The binder covers a patch of β-strands and neighboring loops on its target, where exposed hydrophobic side chains are bordered by lysines and arginines. The target is a secretion system C-terminal sorting domain-containing protein from Flavobacteriaceae, possibly just one domain of it.

Target sequence: MLVLNALQDDNLEFTISPNPASTKLNIRLPKGLQNAQVSIFDVLGKKVYSQELNSLTASIDVSKWNSGVYLVKVSTDNFKQTRRFVKQ

The starting design is a 93-residue minibinder: MLLEIIERSRRAMKRLSKRYGNEDLEEVMNFIINEYRKYAKDEKEYLKAVAKLFRQYKDALLEYRDDFANYPDDYEELLSLIEEFLKEYERSQ

Structure prediction before any mutation:
């Protein structure tokens, strides 16, 4: 009954929630990631957030951000993933 | 025609990105457009998503016009292509 756990160990994707969001953007990193750089860019490539995370989760206040689409990048030496985020 | 304007806009964004010295400018457009192409059910949904994105780009370019004051030809080329796409898209509706 642990086959699902073994399959979950192969899933190395970060998540963001909610998406779309009005006030908070929550980021959850896959287990085992260390020293992840989180950078968020507006459509003109302006960096609106940049932090190295010490934990697997972050909660970002986005209430003052302009409405629209943003690019969320998470990177380490061995991990790079990008997600589209929509601020309402 | 609309697809051609999108490709011209990506190339214009690349030129502006190089002059502005901001690689992320091009990366953001390319990633989001490619994501829309990957997940859109058909061309109509893809173009609708791009139109929404291009309206956001137009608003941002106008808001931050002063950031591009040293690159007026590349700035105006990109803005003009985005406006051309939006006009053609609205006409096709």
């Amino acid at each position: 009954m642990l086959v699902l756990n073994a399959l979950q160990d192969d899933n190395l994707e970060f998540t963001i929630s909610p998406n779309p969001a009005s006030t908070k953007l929550n980021i959850r990193l896959p287990k085992g990631l260390q020293n992840a750089q989180v950078s968020i860019f507006d459509v003109l490539g302006k960096k609106v957030y940049s932090q190295e995370l010490n934990s697997l989760t972050a909660s970002i206040d986005v209430s003052k951000w302009n409405s629209g689409v943003y690019l969320v990048k998470v990177s380490t030496d061995n991990f790079k993933q990008t997600r589209r985020f929509v601020k309402q | 025609m609309l697809l051609e304007i999108i490709e011209r806009s990506r190339r214009a964004m690349k030129r502006l990105s190089k002059r502005y010295g901001n690689e992320d400018l091009e990366e953001v457009m390319n990633f989001i457009i490619n994501e829309y192409r990957k997940y859109a059910k058909d061309e109509k949904e893809y173009l609708k998503a791009v139109a929404k994105l291009f309206r956001q780009y137009k608003d941002a370019l106008l808001e931050y016009r002063d950031d591009f004051a040293n690159y007026p030809d590349d700035y105006e080329e990109l803005l003009s292509l985005i406006e051309e796409f939006l006009k053609e898209y609205e006409r096709s509706q």

All structures and binding changes here are a computational model's predictions, not experimental observations. The binder meets the target mainly through helices 2 and 3. Each variant is made from the working design, meaning the best one so far. I label target residues as such, and all others belong to the binder.

The first substitution is L53→R, at a helix 3 leucine that only grazes target V43. With it, the binder is predicted to grip the target far worse. The model cannot place this variant reliably, so there are no new contacts to read. A long, charged side chain is probably hard to accommodate so near the hydrophobic patch. L53 stays.

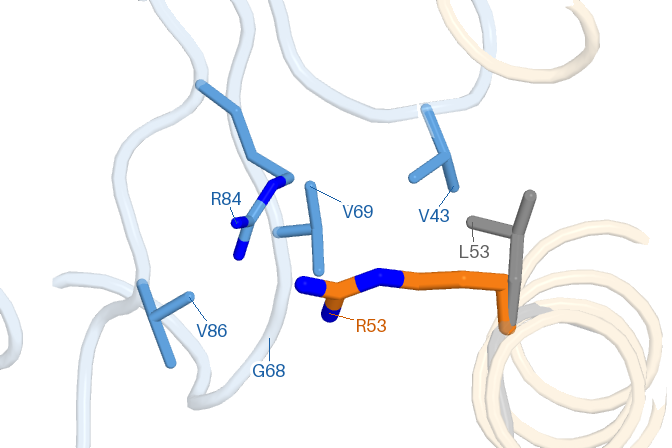
L53→R laid onto the earlier pose, with the old side chain gray, the new one orange, and target residues, including V43, V69 and R84, blue. Dashes in these pictures mark polar contacts in a single prediction; the text counts only contacts that most of the models share.

I32 in helix 2 rests against target V69. What is modeled here is I32→V, and it appears to enhance binding. Valine keeps that contact and adds target R84, while L53 now meets target V69 and F68 eases away from target L44. Trimming one carbon may let the helices settle more closely on the strands. This becomes the working design.

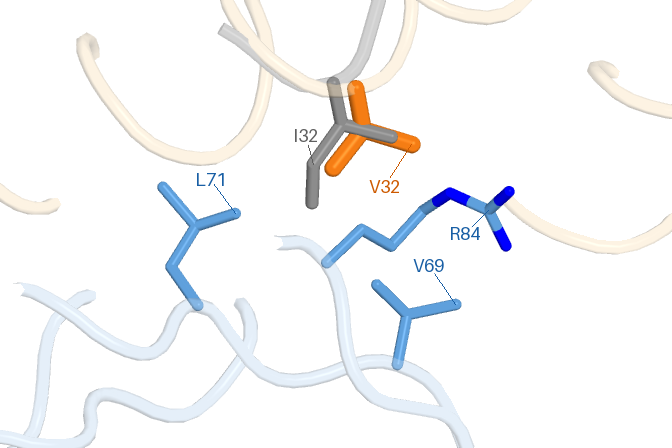
I32→V with target V69, L71 and R84.

E35→V replaces a helix 2 glutamate that lies along target R84 and forms a salt bridge with it. Versus the working design, the variant is predicted to bind far more weakly. Valine hardly reaches the arginine, and V32 loses its contact there too. A short, nonpolar side chain seems to lack both the reach and the charge this spot calls for.

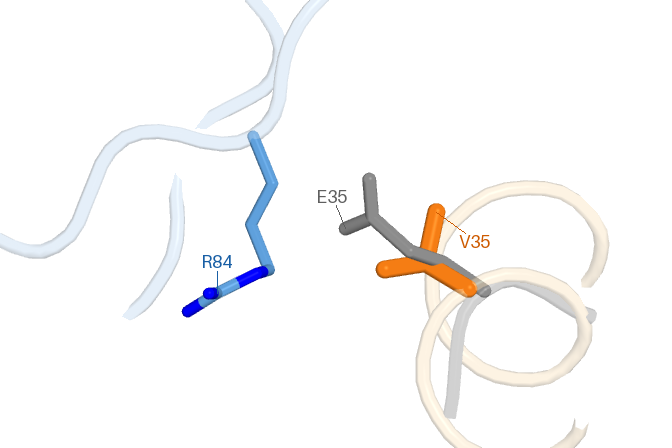
E35→V beside target R84.

N22, in the loop before helix 2, hydrogen-bonds to the backbone of target G45. With N22→F, the computed grip is much worse, and no dependable binding arrangement emerges. A phenyl ring cannot make that hydrogen bond, and its bulk may also crowd the target loop.

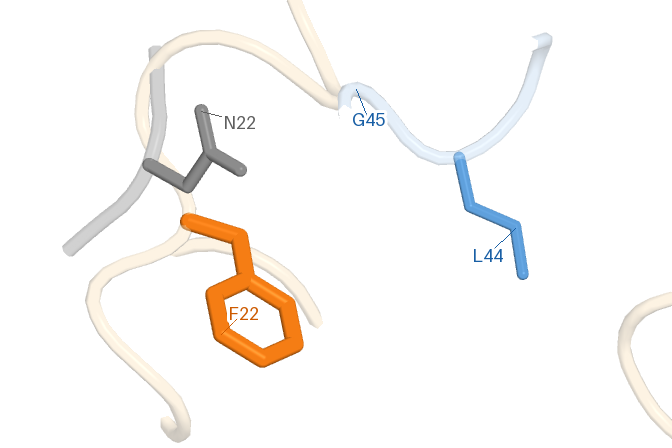
N22→F near target L44 and G45.

Q56→Y changes a helix 3 glutamine that touches target V43, G68 and V69 and hydrogen-bonds to the backbone of the last. In the model, this appears to impair binding severely. Tyrosine contacts target S67, G68 and V69, and F31 picks up target R84, but the hydrogen bond and the contact with target V43 are gone. The new contacts are presumably a poor trade for a well-placed amide.

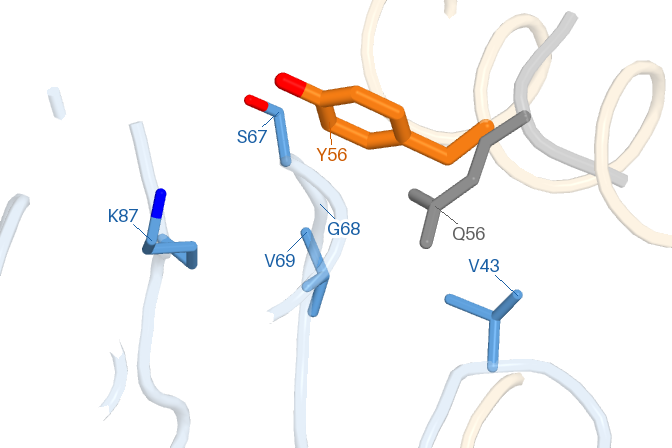
Q56→Y with target V43, S67, G68 and V69.

F68 in helix 3 now only brushes target L44. So, F68→N versus the working design: the variant is expected to bind more weakly. Asparagine finds no lasting contact, and the binder shifts. New salt bridges join E23 to target K73 and K80, and D24 to target K47. Meanwhile L25 leaves target L44, V28 leaves target L71, and E27 loses its bridge to target K73. The added charge pairs apparently do not make up for the lost hydrophobic fit.

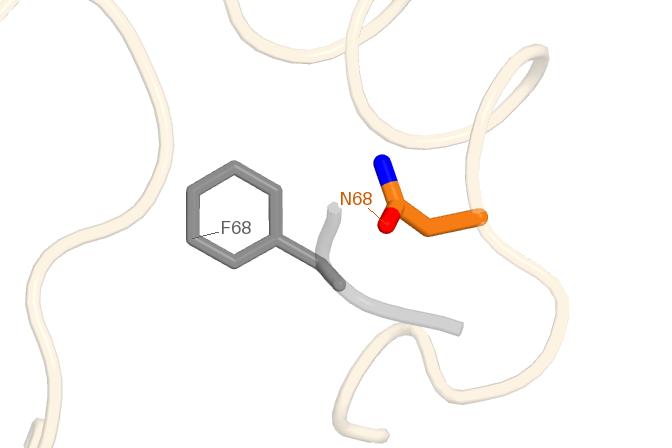
F68→N, with the old binder laid onto the new pose and no target residue close enough to draw.

F31→Y/Y36→E alters two aromatic residues in helix 2. F31 sits against target L71 and T82, and Y36 against target R84. With both substitutions, the binder is predicted to grip far worse. Y31 adds target R83 and R84 and a hydrogen bond to the backbone of target T82. E36 forms a salt bridge with target R84, but E35 loses its own bridge and V32 its contact with that arginine. The two glutamates may compete for one partner, though neither substitution can be blamed alone.

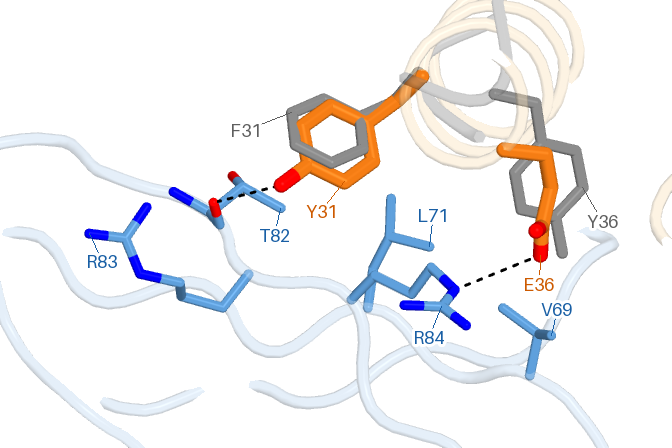
F31→Y/Y36→E with target L71, T82, R83 and R84.

What is modeled next is F68→L, which swaps the ring at the edge of target L44 for a smaller hydrophobic group. It appears to impair binding greatly, leaving no trustworthy docked structure. Both asparagine and leucine fall short here, which phenylalanine's faint target contact does not explain. The ring may instead support the binder's own helix packing.

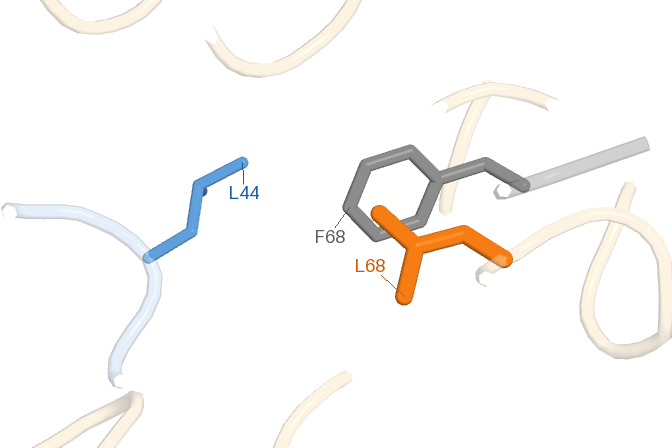
F68→L near target L44.

Y64→I replaces a helix 3 tyrosine that leans on target L44 and K46. Set against the working design, the variant binds much more weakly in the model. Isoleucine retains only target L44, and the salt bridge from D67 to target K46 disappears. A β-branched, wholly nonpolar side chain may be a poor fit at this border between a leucine and a lysine.

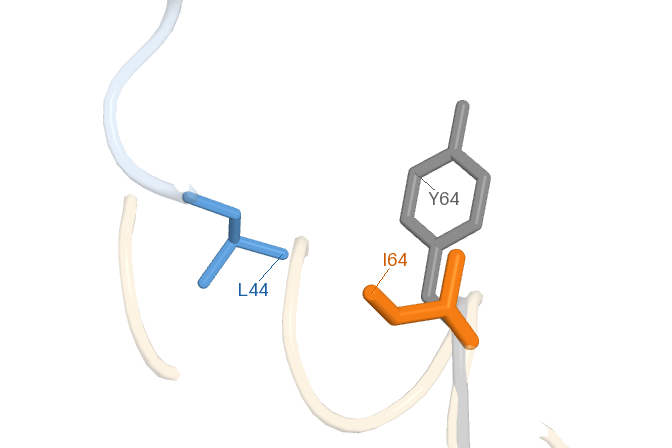
Y64→I beside target L44, with the old binder laid onto the new pose.

L61, also in helix 3, is one of several residues surrounding target L44. With L61→E, the predicted grip is far worse, and the binder's position becomes uncertain. The likely cost is burying a carboxylate against a leucine, where it gives up water without gaining a charged partner.

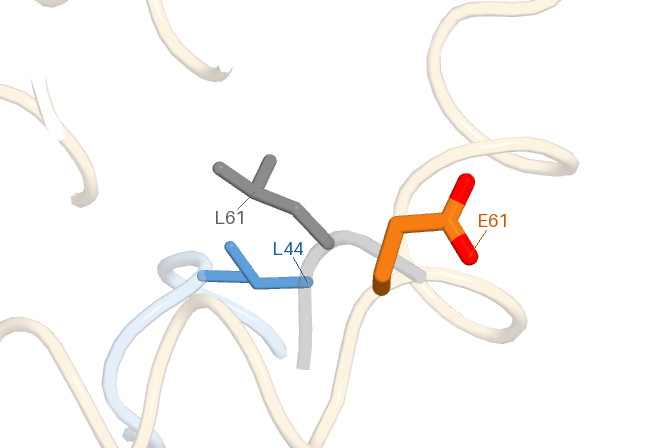
L61→E laid onto the earlier pose, next to target L44.

Y20 in helix 1 makes no consistent contact with the target. When Y20→R is modeled, it appears to leave binding essentially unaffected. Arginine does not engage the target either, although F68 regains its contact with target L44. The position seems peripheral enough to tolerate the change, but with no clear gain the working design keeps tyrosine.

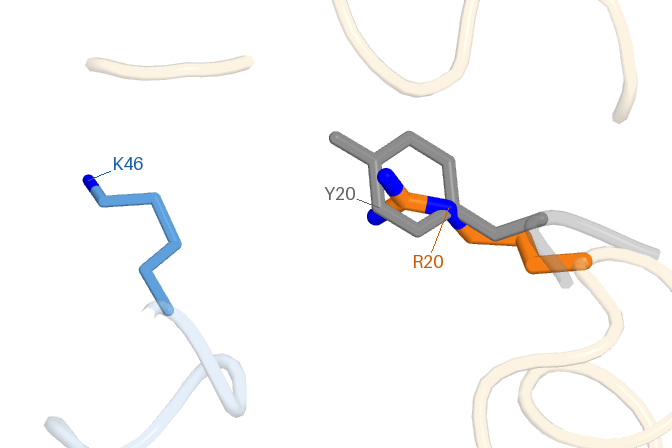
Y20→R with target K46.

F31→L changes the helix 2 ring that spans target L71 and T82, this time on its own. Compared with the working design, the variant is computed to bind far more weakly. Leucine still touches target L71 but no longer reaches target T82. That suggests hydrophobicity alone is insufficient, and that the ring's length and flat face help cover the strands.

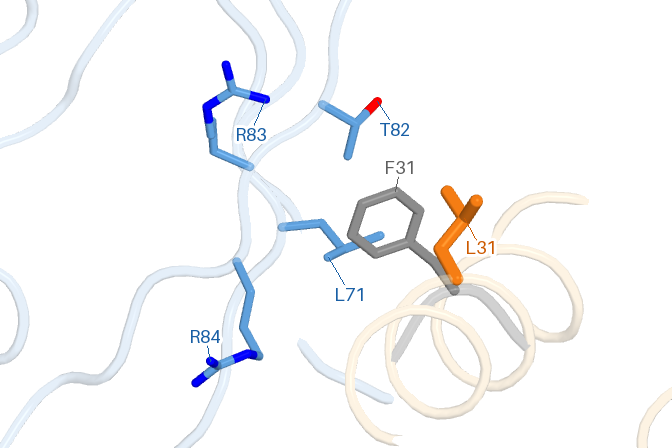
F31→L with target L71, T82, R83 and R84.

E35→H returns to the glutamate that pairs with target R84. With histidine there, the binder is expected to grip worse. H35 lies against the arginine and hydrogen-bonds to it, but the salt bridge is gone, and L53 loses target V69. The setback is smaller than with valine, consistent with a polar contact recovering part of what the negative charge supplies.

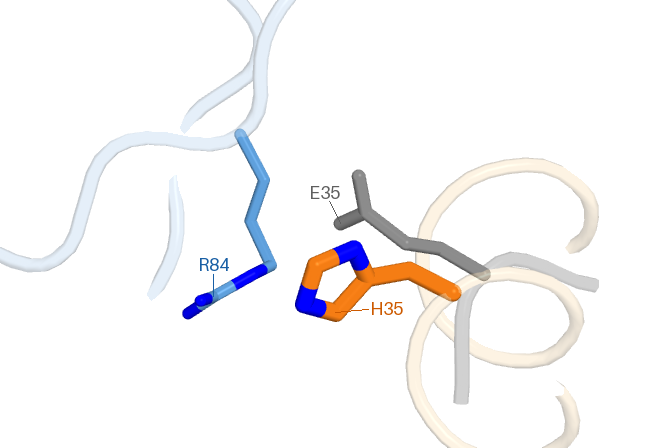
E35→H beside target R84.

M1→G/Y64→H changes both the N-terminal residue, which has no stable target contact, and the tyrosine against target L44 and K46. Modeled together, they appear to enhance binding. G1 stays free of the target and H64 touches only target L44, so the contacts do not explain the gain, and neither substitution is isolated. Isoleucine also lost target K46, so histidine's polarity or lack of β-branching may be what distinguishes it. Both substitutions enter the working design.

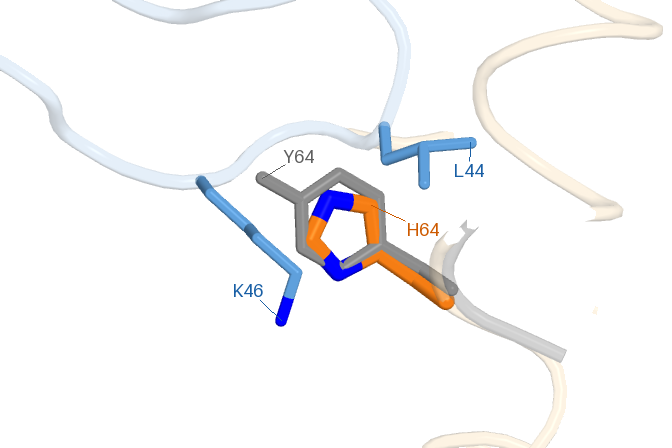
Y64→H with target L44 and K46.

H64→N then replaces the new histidine beside target L44. So, this variant versus the updated working design: they are predicted to bind about the same. Asparagine keeps that contact and adds a hydrogen bond to target K46. A ring seems unnecessary here, and a hydrogen bond at the rim may be worth little when water competes for it. H64 is retained.

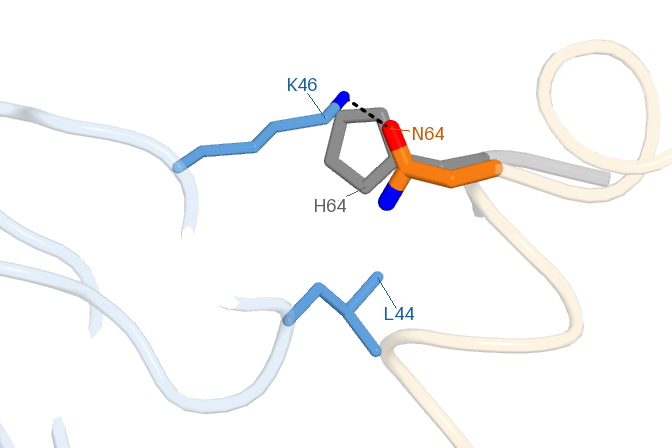
H64→N with target L44 and K46.

A60 in helix 3 puts its methyl group against target L44. With A60→I, the modeled grip is far worse, and no convincing complex forms. Since isoleucine is also hydrophobic, size is the probable cause: it may take up the room that the target's leucine needs.

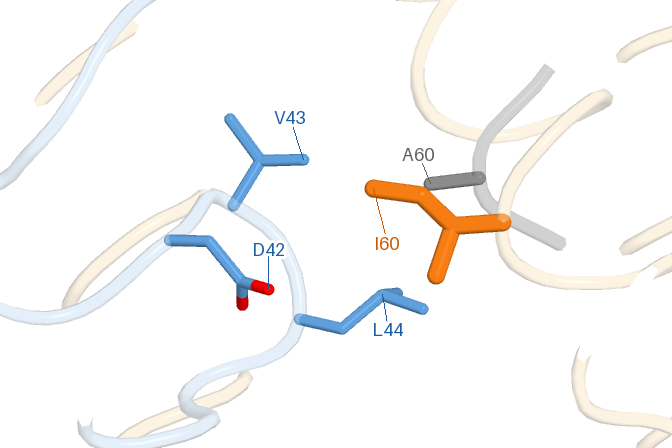
A60→I with target D42, V43 and L44.

D24 in helix 2 touches target F41 and G45 and, in the working design, forms a salt bridge with target K73. What is modeled in this case is D24→N, and it appears to enhance binding. Asparagine keeps the first two contacts and gives up the bridge. A neutral amide may be easier to shelter against a phenyl ring, especially with E27 available to pair with the lysine. The substitution is kept.

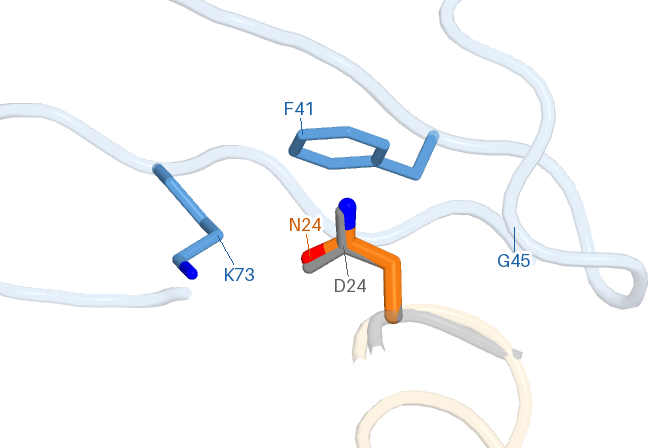
D24→N with target F41, G45 and K73.

The best design overall is therefore M1→G/D24→N/I32→V/Y64→H. It is predicted to bind far better than the starting design, and its interface is modeled with confidence.

Final sequence: GLLEIIERSRRAMKRLSKRYGNENLEEVMNFVINEYRKYAKDEKEYLKAVAKLFRQYKDALLEHRDDFANYPDDYEELLSLIEEFLKEYERSQ

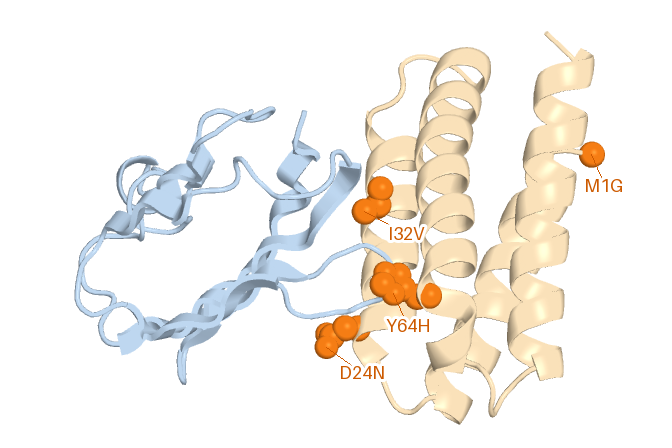
The final complex, with the target pale blue, the binder pale orange, and side chains that differ from the start as orange spheres.

For this target, the predictions favor a close hydrophobic fit around target V43 and L44, supplied by L25, V28, Y57, A60 and L61. Position 60 does best small, and positions 53 and 61 nonpolar. Over the strands, they favor phenylalanine at 31, spanning target L71 and T82, and valine over isoleucine at 32, against target V69. Phenylalanine is also preferred at 68, despite its limited direct contact.

The favored polar contacts are specific. N22, Q56 and Y57 hydrogen-bond to the backbone of target G45, V69 and V43, respectively. E27 pairs with target K73, and E35 with target R84, which Y36 also flanks. Neutral asparagine suits position 24, while histidine and asparagine serve about equally at 64.

The predictions argue against putting charge into the hydrophobic patch, adding bulk at 60, placing isoleucine at 64, replacing the amides at 22 and 56 with aromatic rings, or removing the acid at 35. They also give no reason to collect salt bridges for their own sake, since variants that gain them while disturbing existing contacts fare worse.